Client: The target is an SRPBCC domain-containing protein: MSSEVIVKEIAIEADLELVWKAWLEERRITQWFAPMANVDPRIGGKFELFFDPSNPERMGTKGCTIRELEEQRLLVFEWKGPDDFAEWMNQEGELTVVRVEFTSAVQGTTNLKLTHSGWGSSPVWSEAKEWHVAAWNQVLGSLKSEIESGEGVLCCQ

The starting design is a 63-residue minibinder: MPTEKERLLEEVDEARQAAKRLHWAAYYRARERGVPSLAPIAEALLEIYLSLNRIFKEIRRAR

In silico complex, binder last:
């Protein structure tokens, strides 16, 4: 297994349009991902998550933007890590990148593939990556629960 | 045609967005424009925003 990227795949029992909106609409993001967000759905638009809104410069992705956007197929955005890794992950020009691909599966089901890339090779970078492997498992489980049952659980609370 | 629940959700979402704007306005002024007395106001506005976020979830889940 390559240690250079995180890859996660899930199936969500919902139409592609609904799964897409869960990533692009602030009112949906705040039910499964982060309690506050700023999203401008265009290339170069904001994609900012605030996991602790009382500290918006910390524990969030303030300043992150959308790199690629293809309606109901692809969303790519910049990422920032938690404070423990900020000195490595959050430097200008060194941001990691999250790629979310959406495909229709059998009727009423959407396949989602998340790829998180741009990891460095130092021990702190390895720790940061491992932290995010666990975090993405929880976050994607929350997304699935929110869409399928209204049972989302916000990250990092 | 939106249901009464859906209408209320839209109204709550509008209130959430207003609280978010006011929170940022007070936060910016406290941190960037030299009005530190607005810091507790920004905190209060954030608490309002978070309460409205919880209310939004509760209305969505109500039967």
């Amino acid at each position: 297994m390559s240690s250079e990227v995180i890859v996660k795949e899930i199936a969500i029992e919902a139409d592609l349009e609904l799964v897409w909106k869960a990533w692009l609409e602030e009112r949906r993001i705040t039910q499964w991902f982060a309690p506050m967000a700023n999203v401008d759905p265009r290339i170069g638009g904001k994609f900012e998550l605030f996991f602790d809104p009382s500290n918006p410069e910390r524990m969030g992705t303030k300043g992150c933007t959308i790199r690629e956007l293809e309606e109901q197929r692809l969303l790519v955005f910049e990422w920032k890590g938690p404070d423990d890794f900020a000195e490595w992950m959050n430097q200008e020009g060194e941001l990691t990148v999250v790629r979310v691909e959406f495909t229709s599966a059998v009727q009423g089901t959407t396949n989602l593939k998340l790829t998180h890339s741009g990891w460095g090779s130092s021990p702190v970078w390895s720790e940061a990556k491992e932290w995010h492997v666990a975090a993405w498992n929880q976050v994607l489980g929350s997304l699935k629960s929110e869409i399928e049952s209204g049972e989302g659980v916000l990250c990092c609370q | 045609m939106p249901t009464e629940k859906e209408r209320l959700l839209e109204e709550v979402d509008e209130a959430r967005q207003a609280a978010k704007r006011l929170h940022w306005a007070a936060y910016y002024r406290a941190r960037e424009r030299g009005v530190p007395s607005l810091a507790p106001i920004a905190e209060a506005l954030l608490e309002i925003y978070l309460s409205l976020n919880r209310i939004f979830k509760e209305i969505r889940r109500a039967r």

How does it sit?

Consultant: Two helices lie against the target. The first runs from target Glu26 and Arg27 across Met36 to Phe50 and Pro56. The second returns past target Pro35, Thr30 and Gln31 toward Glu146. All structures and binding effects here are predicted by computation, not measured.

Client: The first step is K20A, Y49A and R61Y. Lys20 touches target Glu26, Met36, Ala37 and Asn38, Tyr49 meets Pro35 and Met36, and Arg61 reaches Gly150 and Glu151.

Consultant: Computed binding goes down sharply, and no reliable pose emerges. The alanines probably give up too much packing and hydrogen bonding, though the three effects cannot be separated.

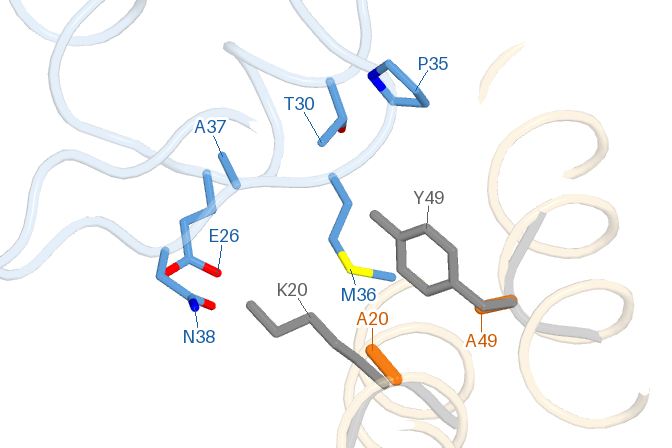
K20A and Y49A near target Glu26, Pro35 and Met36, with old side chains gray, new ones orange and target residues blue. Throughout, dashed lines are the polar contacts of just the one model drawn; only those that persist from model to model count as bonds in the text.

Client: What about Y49W, N53S and R61H? Tyr49 and Arg61 hydrogen-bond to the target backbone, and Asn53 to target Thr30 and Gln31.

Consultant: These are predicted to destabilize the complex greatly. The binder's placement is uncertain, but tryptophan may be too bulky and serine too short for these sites.

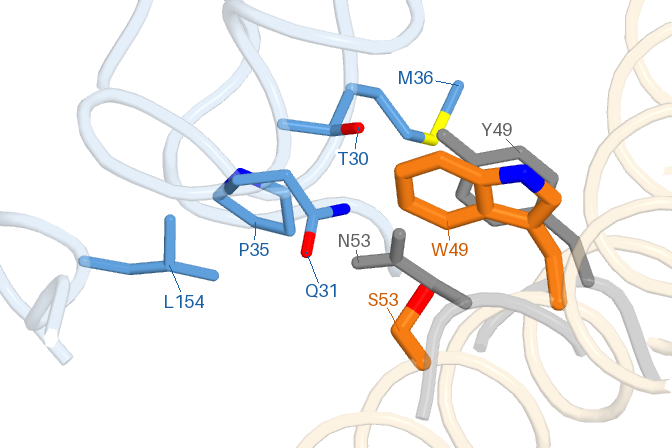
Y49W and N53S beside target Thr30, Gln31, Pro35 and Met36.

Client: And Q17I, K20H and L38I? Gln17 grazes target Glu26, Lys20 forms a salt bridge with it, and Leu38 has no lasting contact.

Consultant: The variant underperforms badly in silico. It docks differently, with His20 against target Glu146, Ser149 and Gly150. Histidine likely lacks the reach and charge to hold lysine's site.

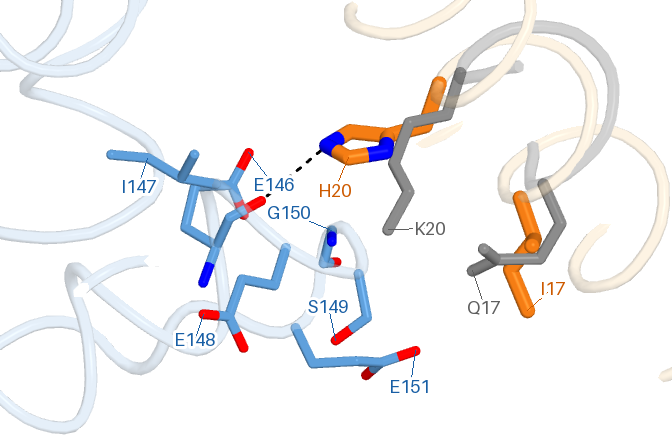
K20H and Q17I with target Glu146, Ser149, Gly150 and Glu151.

Client: Next come W24Y, Y27R and L46M. Trp24 rests on target Phe50 and Pro56, Tyr27 on Pro56, and Leu46 on Pro53 and Ser54.

Consultant: They are predicted to be very harmful. No pose is trustworthy; a smaller ring and an added charge may suit this largely nonpolar patch poorly.

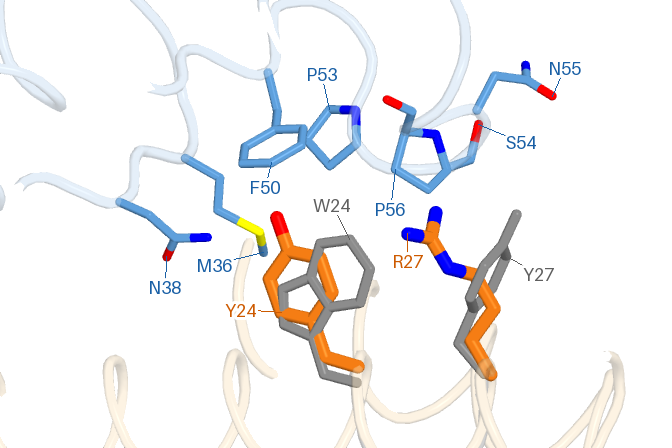
W24Y and Y27R near target Phe50 and Pro56.

Client: How about R21D, Y49H and R60F? Arg21 has no steady partner, Tyr49 lies on target Pro35 and Met36, and Arg60 pairs with target Glu146.

Consultant: Computed binding goes up, making this the running best. His49 and His23 touch target Met36, Phe60 leans on target Arg28, and Asp13 and Arg16 gain salt bridges to target Arg27 and Glu26, respectively. Together these may outweigh contacts lost at target Thr30 and Gln31.

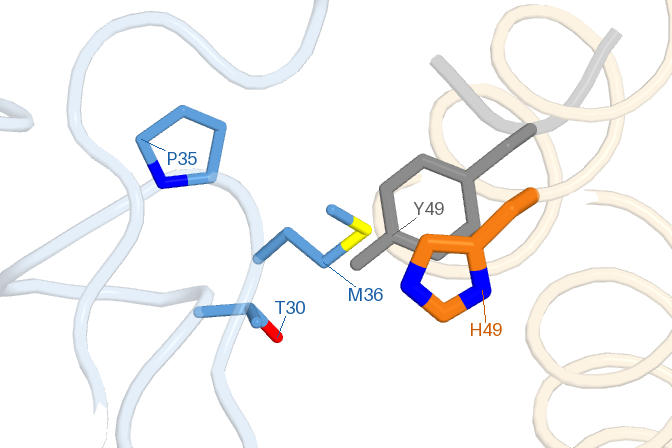
Y49H beside target Thr30, Pro35 and Met36.

Client: From there, consider H49Y, L50M and F56E. The old residues touch target Met36, Pro35 and Arg27, respectively.

Consultant: This set is expected to reduce affinity greatly. Tyr49 regains its hydrogen bond to target Pro35 and Met50 keeps the packing, but Glu56 hardly reaches the target, and Asp13, His23 and Glu43 lose contacts. Those losses plausibly outweigh the restored bond.

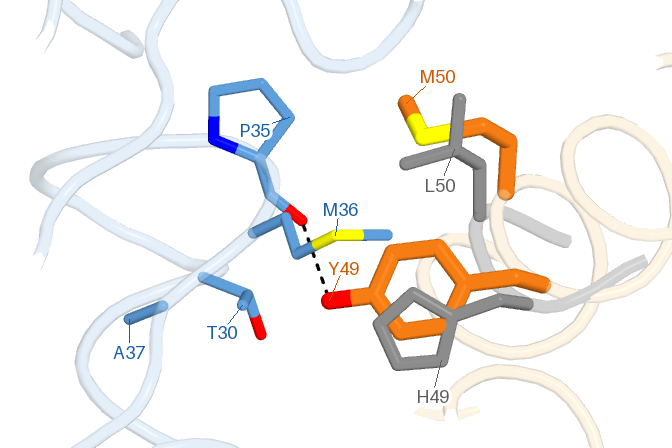
H49Y and L50M beside target Pro35 and Met36.

Client: What of K20S, E43F and F56Q? Lys20 has its network around target Glu26, Glu43 hydrogen-bonds to target Ser54, and Phe56 covers target Arg27.

Consultant: Computed binding drops steeply. Ser20 only brushes target Met36, Phe43 finds no partner, and Gln56 makes glancing contacts. Both salt bridges to target Arg27 also disappear. Serine seems too short to replace lysine.

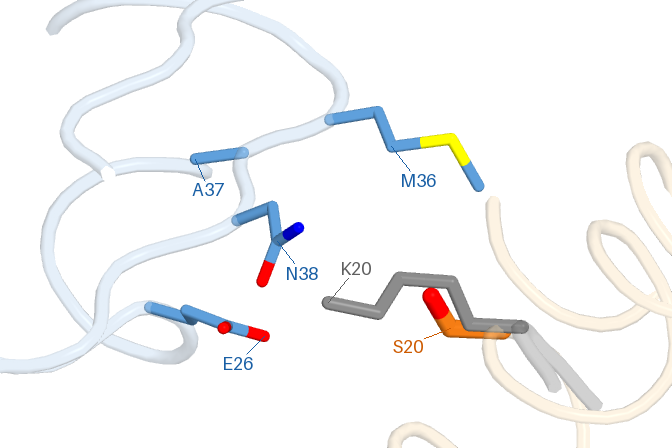
K20S with target Glu26, Met36, Ala37 and Asn38.

Client: And L50M, F60I and R61E? Leu50 touches target Pro35, Phe60 target Arg28, and Arg61 target Glu146, Ile147 and Gly150.

Consultant: This underperforms the running best in silico. Met50 still packs, but Ile60 loses contact and Glu61 merely skims target Gly150. Reversing a charge near target Glu146 probably contributes.

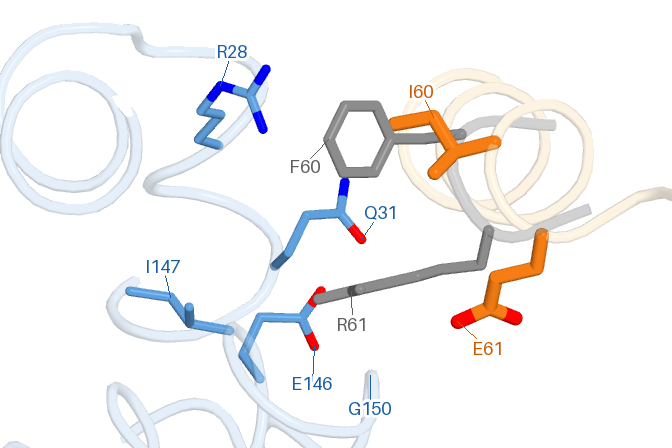
R61E and F60I near target Arg28, Glu146 and Gly150.

Client: Take R31E, E43M and F60Y. Arg31 has no regular contact, Glu43 bonds to target Ser54, and Phe60 meets target Arg28.

Consultant: The combination is predicted to be harmful. Met43 replaces a hydrogen bond with packing, Tyr60 only grazes target Leu18 and Arg28, and Arg61 loses some contacts. Several small losses may add up.

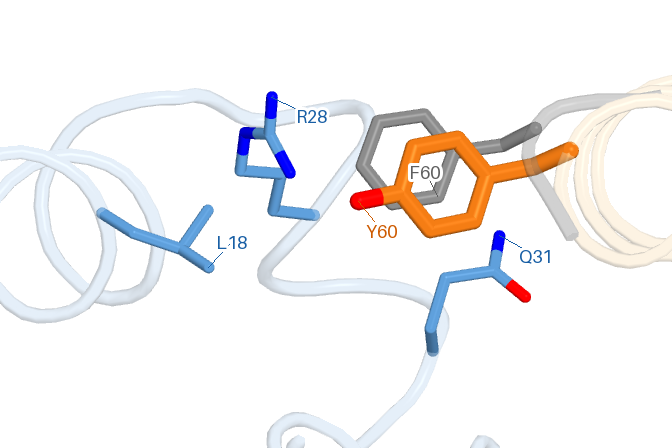
F60Y near target Leu18, Arg28 and Gln31.

Client: What about E10N, F56T and R63P? Glu10 forms a salt bridge with target Arg27, Phe56 lies against that arginine, and Arg63 is free of the target.

Consultant: They are predicted to stabilize the complex, and all three join the running best. Asn10 hydrogen-bonds to target Arg27, while Thr56 barely reaches it and Asp13 loses its salt bridge. Asn53 gains bonds to target Thr30 and Gln31, and Phe60 extends onto target Arg27. Perhaps the smaller threonine lets its neighbors settle closer.

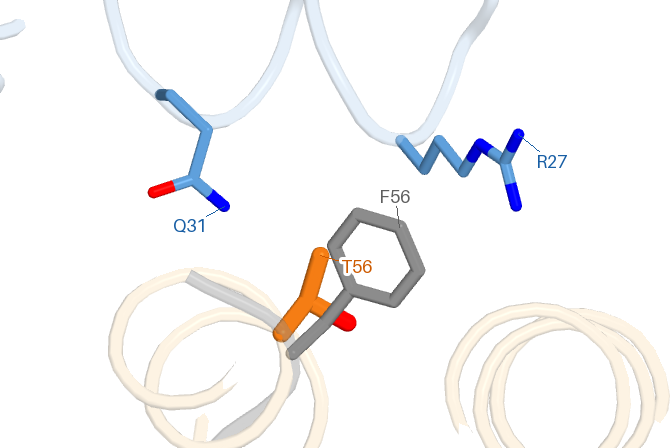
F56T beside target Arg27 and Gln31.

Client: Next are K20Y, W24Y and Y27R. Lys20 retains its network, Trp24 covers target Met36, Phe50 and Pro56, and Tyr27 also meets Pro56.

Consultant: Computed binding goes far down. Tyr20 keeps only the packing against target Met36, Tyr24 loses contact, and the binder's new Arg27 scarcely touches target Pro56. Removing polar anchoring and aromatic packing together is the likely cause.

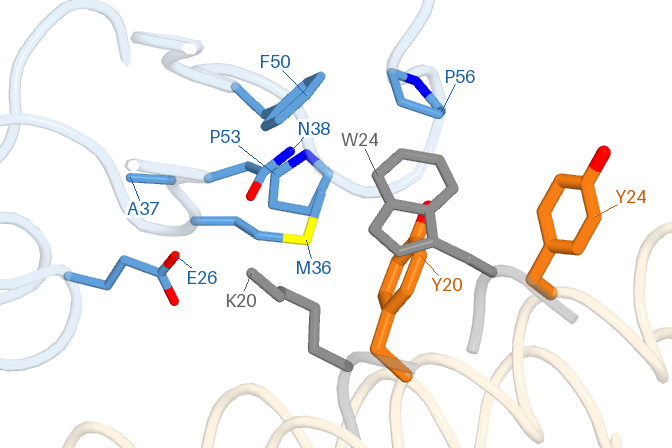
K20Y and W24Y with target Glu26, Met36, Phe50 and Pro56.

Client: And L9E, R16Q and N53T? Leu9 brushes target Arg27, Arg16 pairs with target Glu26, and Asn53 bonds to target Thr30, Gln31 and Pro35.

Consultant: Affinity is expected to be greatly reduced, with no dependable pose. Glutamine cannot form the salt bridge, and threonine may not reach asparagine's partners.

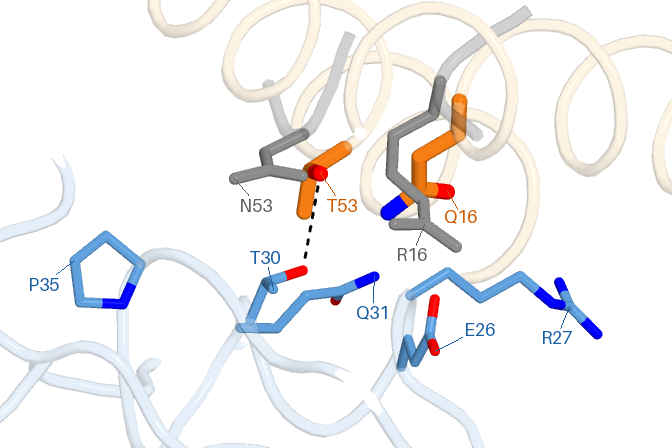
N53T and R16Q near target Glu26, Thr30, Gln31 and Pro35.

Client: How do P2K, D13R and F60R fare? Pro2 has no steady contact, Asp13 touches target Arg27, and Phe60 spans target Arg27, Arg28 and Gln31.

Consultant: They are predicted to destabilize the complex severely. The pose is unresolved, but placing arginines beside the target's own plausibly causes repulsion.

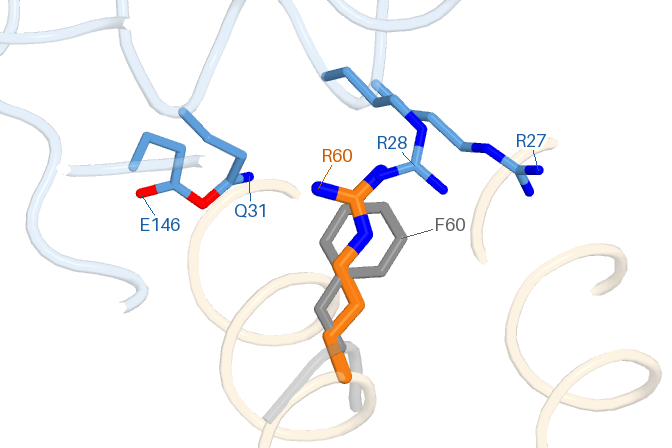
F60R near target Arg27, Arg28, Gln31 and Glu146.

Client: Consider N10I, E43Q and L50R. Asn10 and Glu43 hydrogen-bond to target Arg27 and Ser54, respectively, and Leu50 grazes target Pro35.

Consultant: In silico, this underperforms by a wide margin and yields no convincing pose. Isoleucine cannot keep the side-chain hydrogen bond, and arginine may fit poorly beside the target's proline.

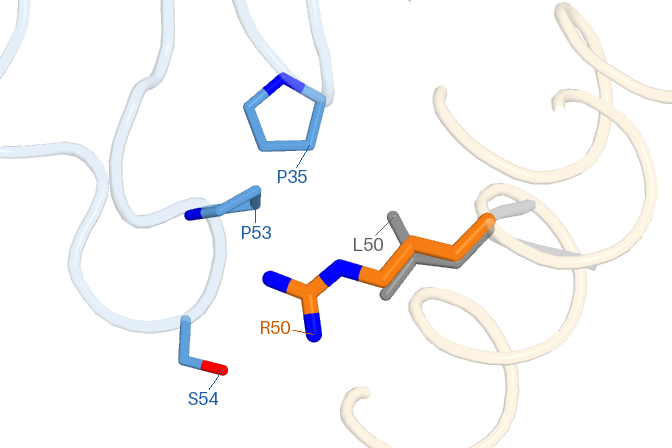
L50R near target Pro35, Pro53 and Ser54.

Client: What about L9Q, W24V and L46S? Leu9 skims target Arg27, Trp24 covers the patch around target Phe50, and Leu46 rests on target Pro53 and Ser54.

Consultant: These mutations are predicted to be very harmful. The binder shifts, Val24 loses contact, and Ser46 and Gln9 touch only lightly. The smaller side chains at 24 and 46 probably leave the patch underfilled.

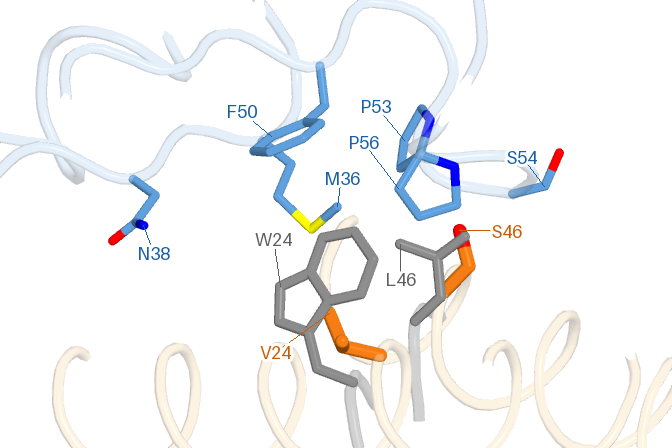
W24V and L46S with target Met36, Phe50, Pro53 and Ser54.

Client: And Y27F, F60N and R61Q? Tyr27 lies on target Pro56, Phe60 on target Arg27, Arg28 and Gln31, and Arg61 now just brushes target Gly150 and Glu151.

Consultant: Computed binding is about unchanged, so the running best stays. Phe27 keeps the packing, suggesting the hydroxyl is dispensable. Asn60 makes little contact, but a hydrogen bond from Gln61 to the backbone of target Gly150 may compensate.

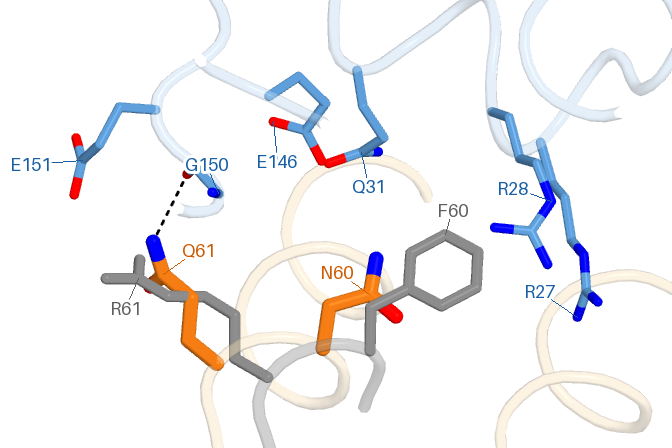
F60N and R61Q near target Arg28, Gln31, Glu146 and Gly150.

Client: Take D13N, R16Y and R61H. Asp13 touches target Arg27, Arg16 pairs with target Glu26, and Arg61 grazes target Gly150 and Glu151.

Consultant: This step is expected to reduce affinity. Asn13 keeps its contact, Tyr16 lies on target Glu26 and Thr30, and His61 and Gln17 gain hydrogen bonds to target Glu146 and Glu26, respectively. These apparently do not repay the lost salt bridge.

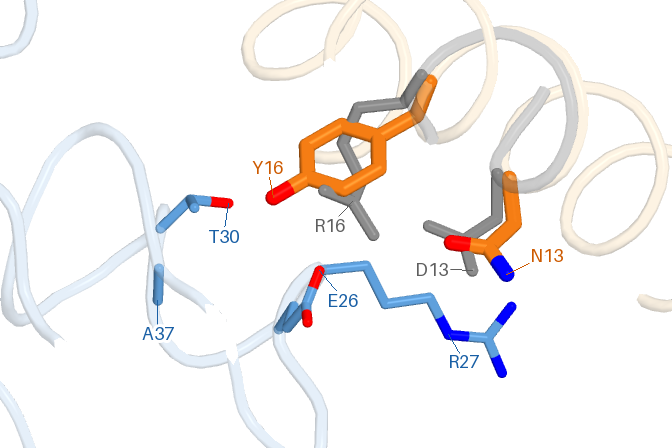
R16Y and D13N beside target Glu26, Arg27 and Thr30.

Client: Which design comes out best overall?

Consultant: The one carrying R21D, Y49H and R60F, plus E10N, F56T and R63P. It far outperforms the start in silico, with a confidently predicted interface: MPTEKERLLNEVDEARQAAKDLHWAAYYRARERGVPSLAPIAEALLEIHLSLNRITKEIFRAP

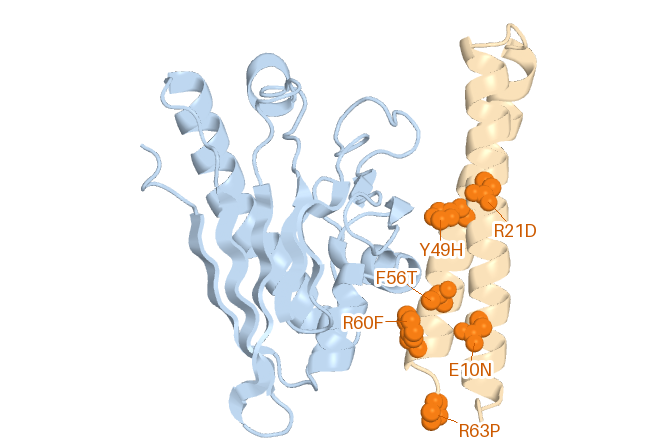
The whole final complex, with the target pale blue, the binder pale orange and side chains that differ from the start as orange spheres.

Client: So what does this target want from a binder?

Consultant: The mutations come in groups, so individual preferences are inferences. On the binder's first helix, the predictions favor long, positive side chains at 16 and 20 facing target Glu26, with Lys20 also bonding to target Ala37 and Asn38. They favor Trp24 and an aromatic ring at 27 over the patch of target Met36, Phe50 and Pro56, and neutral polar or acidic residues at 10 and 13 beside target Arg27.

On the second helix, they favor Glu43 and Leu46 at target Ser54 and Pro53, His49 on target Met36, and Asn53 bonding to target Thr30, Gln31 and Pro35. Lys57 pairs with target Glu146, next to a small Thr56. Phe60 packs well, although asparagine there is predicted to be harmless alongside Y27F and R61Q.

The predictions disfavor shrinking binder positions 20, 24, 46 or 53, removing the positive charges facing target Glu26, adding arginines near target Arg27 or the nonpolar patch, and placing an acid at binder position 61.